Q: The target is human beta-nerve growth factor: SSSHPIFHRGEFSVCDSVSVWVGDKTTATDIKGKEVMVLGEVNINNSVFKQYFFETKCRDPNPVDSGCRGIDSKHWNSYCTTTHTFVKALTMDGKQAAWRFIRIDTACVCVLSRKAVRRA

The starting binder is a nanobody: QWQLVESGGGLVQAGGSLRLSCTASGFSIRLSFVAWYRQTAGNEREWVAFITASGRTKYAKSVKGRFTISRDNAKNTVYLQMNSLKPEDTAVYYCATVFLGANPWEIEEYWGQGTPVTVSS

How does it sit?

A: Its CDR3 lies against the target's Ile44, Leu90 and Trp99, CDR2 bonds with Glu41, CDR1 reaches Asn43, and the framework covers Met92 through Lys95. Numbering is sequential along each chain, not an antibody scheme. All structures and outcomes here are a model's predictions, not laboratory measurements.

Q: The binder's Pro104, in CDR3, rests on the target's Trp99 and hydrogen-bonds to it through the backbone. What does P104I do?

A: It brings a slight predicted gain and becomes the current lead. Ile104 keeps the hydrogen bond but shows no added contact, so the reason is unclear.

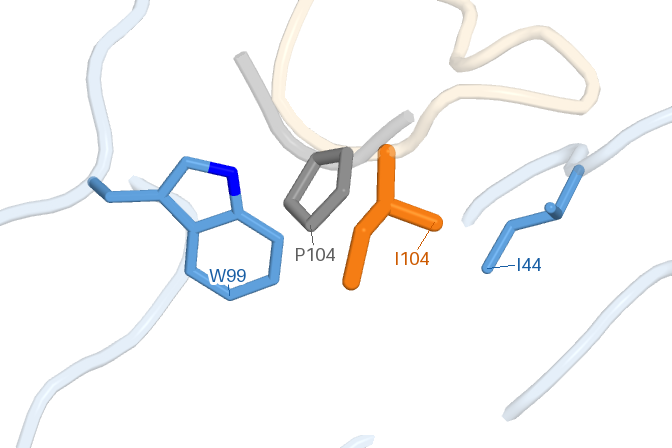
P104I beside the target's Ile44 and Trp99, with the old side chain gray, the new one orange and target residues blue. The close-ups each come from a single predicted structure, whose polar contacts are dashed; the text follows the consensus of the predictions, so the two can differ.

Q: In CDR2, Thr52 touches and hydrogen-bonds to the target's Glu41. How does T52F fare?

A: Predicted affinity rises, and the swap is kept. Phe52 gives up that bond but lies against the target's Leu39 and Glu41. Covering nonpolar surface with a ring probably outweighs losing the hydroxyl.

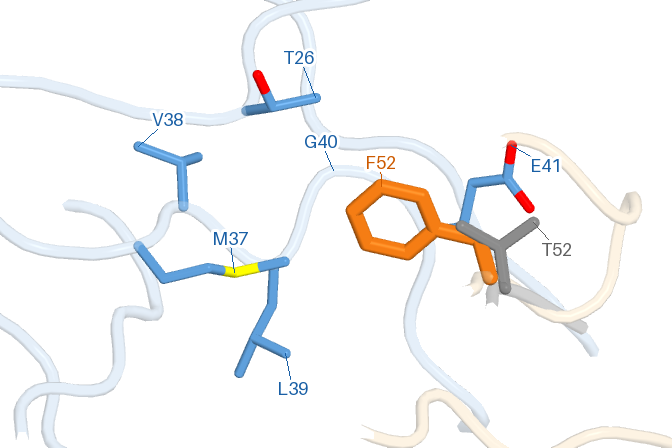
T52F near the target's Met37, Leu39 and Glu41.

Q: What if F52I replaces that ring lying on the target's Leu39 and Glu41?

A: This variant is a poorer predicted binder, so Phe52 stays. Ile52 touches only Glu41, suggesting that hydrophobicity is not enough without the reach to meet Leu39.

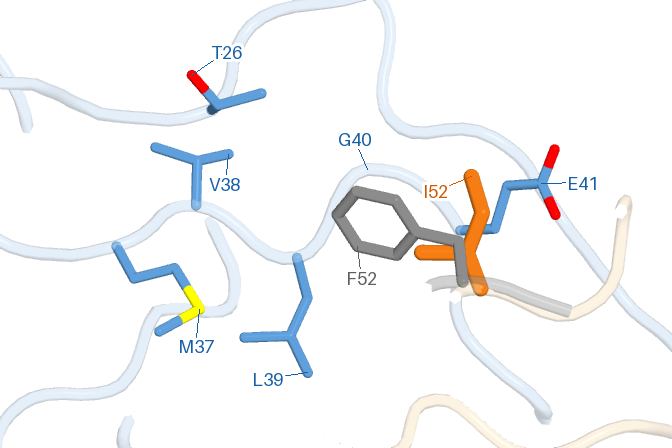
F52I near the target's Met37, Leu39 and Glu41.

Q: Glu109 in CDR3 contacts the target's Gln96 and Ala97, hydrogen-bonding to the latter's backbone. What about E109T?

A: The predicted effect is slightly positive, and it carries forward. Thr109 retains the bond and the Gln96 contact. The binder's Trp111 gains a hydrogen bond to the backbone of target Lys95, while framework Glu44 loses its salt bridge to that lysine. A shorter side chain may let Trp111 settle closer.

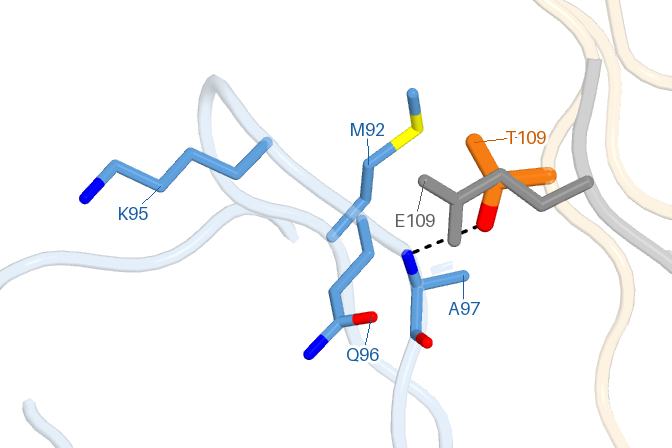
E109T with the target's Met92, Lys95, Gln96 and Ala97.

Q: CDR2's Thr57 has no lasting contact with the target. Does T57A matter?

A: Predicted affinity is essentially unchanged, and the current lead keeps threonine. Alanine also stays clear of the target, which probably explains the indifference.

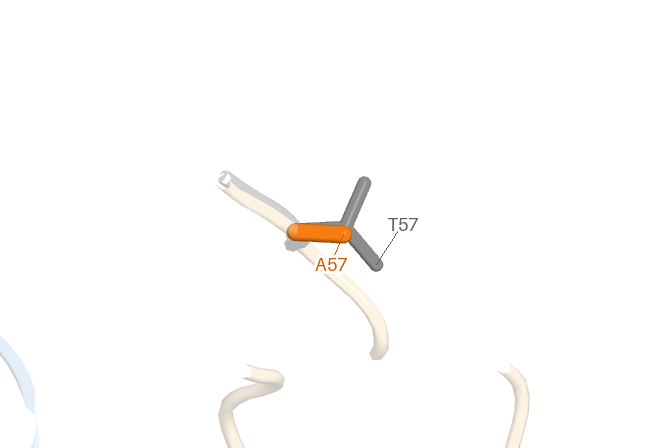
T57A, with no target residue near enough to draw.

Q: Ser54, also in CDR2, hydrogen-bonds to the target's Glu41 through both backbone and side chain. What follows from S54H?

A: A predicted loss, so serine remains. His54 touches the target's Val48 and loses the bonds to Glu41. The bulkier ring apparently cannot take the hydroxyl's place beside the carboxylate.

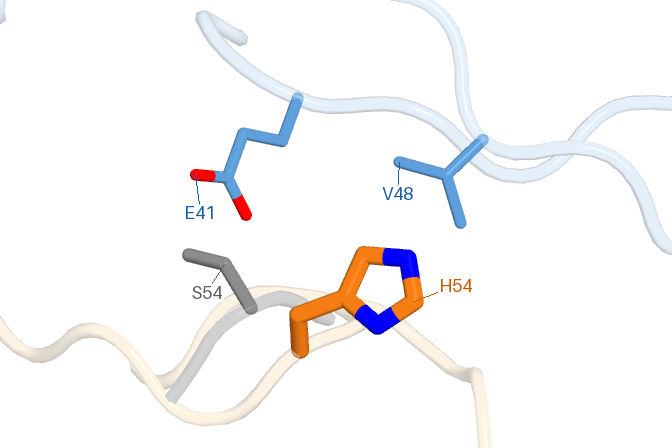
S54H with the target's Glu41 and Val48.

Q: The binder's Phe50, in CDR2, leans on the target's Met37. How does F50V compare?

A: It is computed to be slightly favorable and joins the current lead. Val50 still meets Met37, and framework Trp47 now reaches the target's Thr26, perhaps because the smaller neighbor leaves it room.

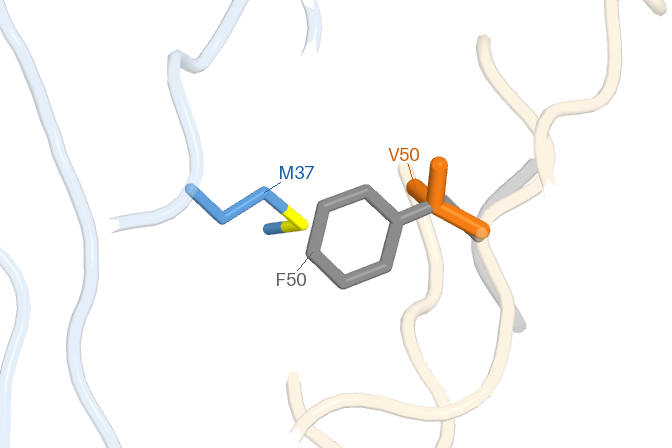
F50V beside the target's Met37.

Q: With the binder's Ser54 still bonded to the target's Glu41, what does S54R do?

A: Predicted affinity falls, and the swap is dropped. Arg54 keeps the backbone bond to Glu41 but not the side-chain one. It touches the target's Val48 and bonds to its backbone, while placing positive charge near target Lys50. Repulsion may contribute, but the missing hydroxyl would explain both histidine and arginine.

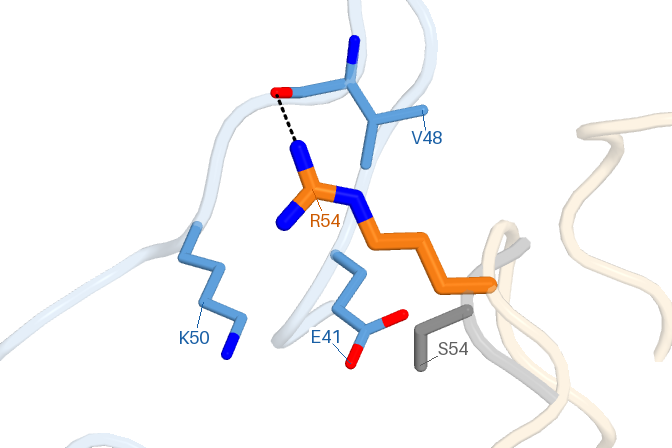
S54R with the target's Glu41, Val48 and Lys50.

Q: In CDR1, Leu31 sits against the target's Asn46 and Val48. What happens with L31E?

A: The predicted loss is large, so leucine stays. Glu31 makes a backbone hydrogen bond to the target's Asn43 but abandons leucine's contacts, and framework Tyr37 loses hold of target Asp93. A carboxylate is probably costly to place beside nonpolar Val48.

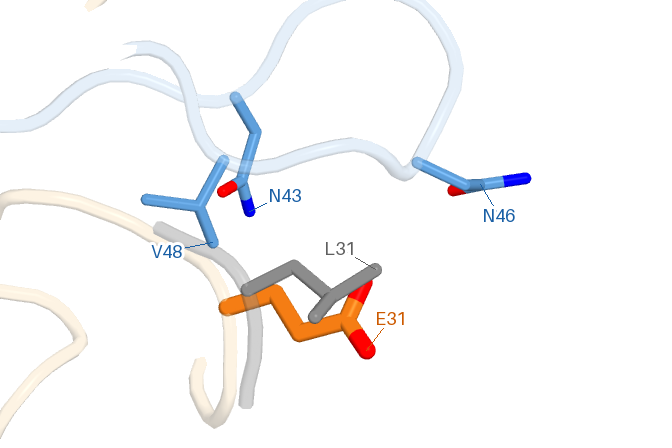
L31E with the target's Asn43, Asn46 and Val48.

Q: Phe33, in the same loop, touches the target's Leu39 and Met92. What about F33L?

A: That variant is a slightly better predicted binder and becomes the current lead. Leu33 keeps only the Leu39 contact, while the binder's Leu31 gains a backbone bond to target Asn43 and leaves Val48. The smaller side chain may let CDR1 reseat.

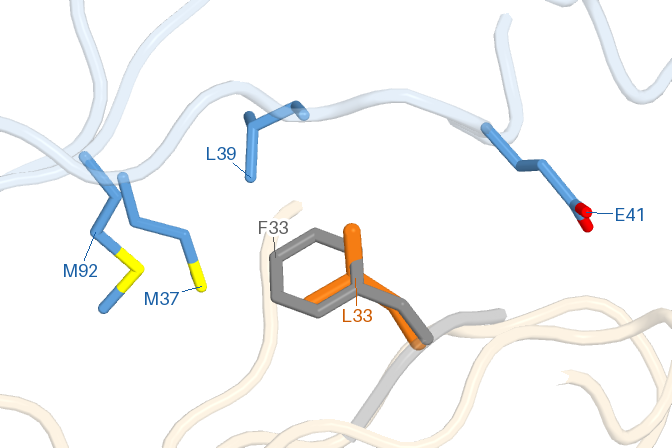
F33L among the target's Met37, Leu39, Glu41 and Met92.

Q: Ala53 in CDR2 only grazes the target's Glu41 and Val48. What does A53S change?

A: The predicted effect is strongly negative, and alanine is retained. Ser53 merely brushes Val48. Farther away, the binder's Arg45 loses its bond to target Gly94, and its Ile107 leaves target Trp99. The local contacts hardly explain so large an effect, though an unpartnered hydroxyl could be costly.

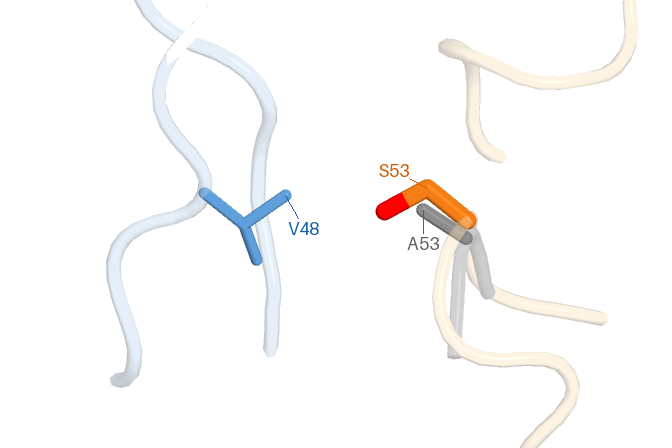
A53S beside the target's Val48.

Q: CDR3's Trp105 rests against the target's Trp99. How does W105K turn out?

A: It is computed to be about neutral and is not adopted. Lys105 finds no stable partner, and the binder's Ile107 slips off target Leu90 and Trp99. New contacts from the binder's Arg56 and Leu100 may compensate.

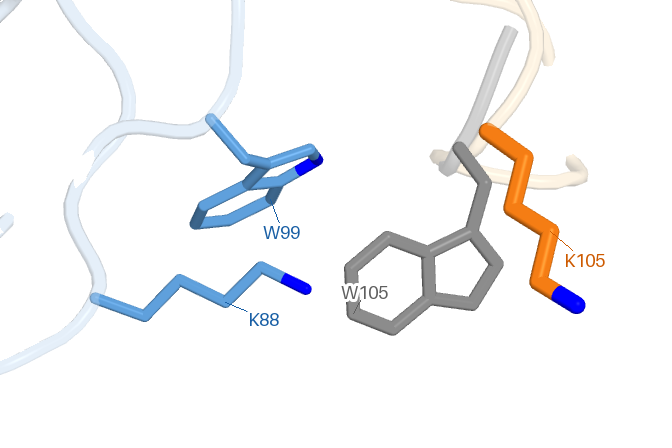
W105K with the target's Lys88 and Trp99.

Q: And W105E, putting a negative charge where that tryptophan meets the target's Trp99?

A: Predicted affinity holds roughly level, so Trp105 remains. Glu105 only skims Trp99. Tolerance of either charge suggests this position contributes little overall.

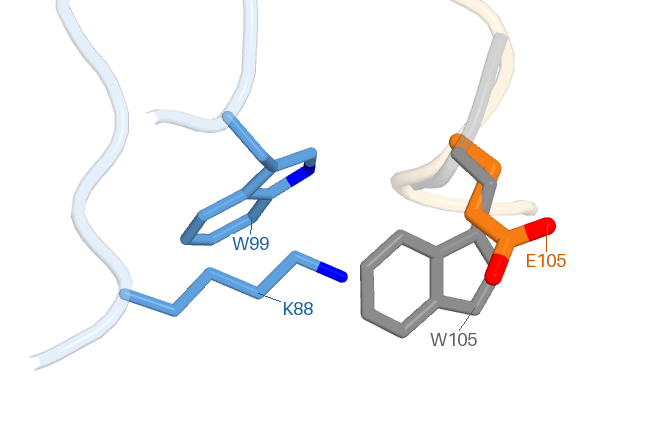
W105E with the target's Lys88 and Trp99.

Q: Lys58 in CDR2 contacts the target's Thr26. What comes of K58N?

A: A slight predicted gain, and the swap is kept. Asn58 still touches Thr26, while the binder's Arg56 bonds to the backbone of target Gly23 and moves away from the like-charged target Lys50. The benefit may therefore be indirect, although Arg56 makes similar moves in variants that do not improve.

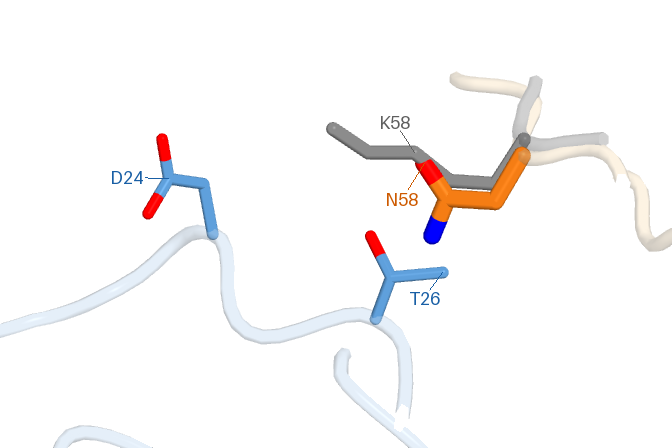
K58N with the target's Asp24 and Thr26.

Q: Which design comes out best overall?

A: The one carrying F33L, F50V, T52F, K58N, P104I and E109T: QWQLVESGGGLVQAGGSLRLSCTASGFSIRLSLVAWYRQTAGNEREWVAVIFASGRTNYAKSVKGRFTISRDNAKNTVYLQMNSLKPEDTAVYYCATVFLGANIWEIETYWGQGTPVTVSS

It is a far better predicted binder than the start, and its interface is modelled with confidence.

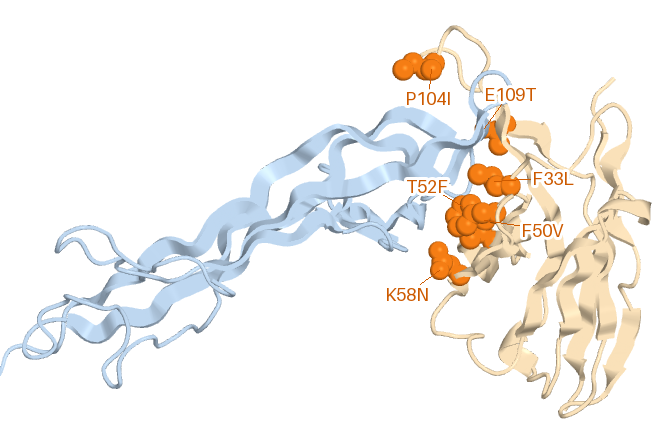
The whole final complex, with the target pale blue, the binder pale orange and side chains that differ from the start as orange spheres.

Q: What does this target want from a binder?

A: The predictions favor nonpolar contact secured by hydrogen bonds. In CDR3, Leu100, Ile104 and Ile107 cover the patch formed by the target's Ile44, Leu90 and Trp99. The binder's Tyr37, Arg45, Thr109 and Trp111 bond to the target's backbone between Met92 and Ala97. Of these binder positions, only 104 and 109 are tested by swaps.

In CDR2, they favor an aromatic ring at 52 that reaches the target's Leu39, alanine at 53, and serine at 54 to bond with target Glu41. Smaller hydrophobic side chains at binder positions 33 and 50, and shorter neutral polar ones at 58 and 109, bring slight predicted gains, while 57 and 105 tolerate the swaps tried. The changes to avoid are isoleucine in place of Phe52, bulky residues at 54 and, above all, glutamate at 31 or serine at 53.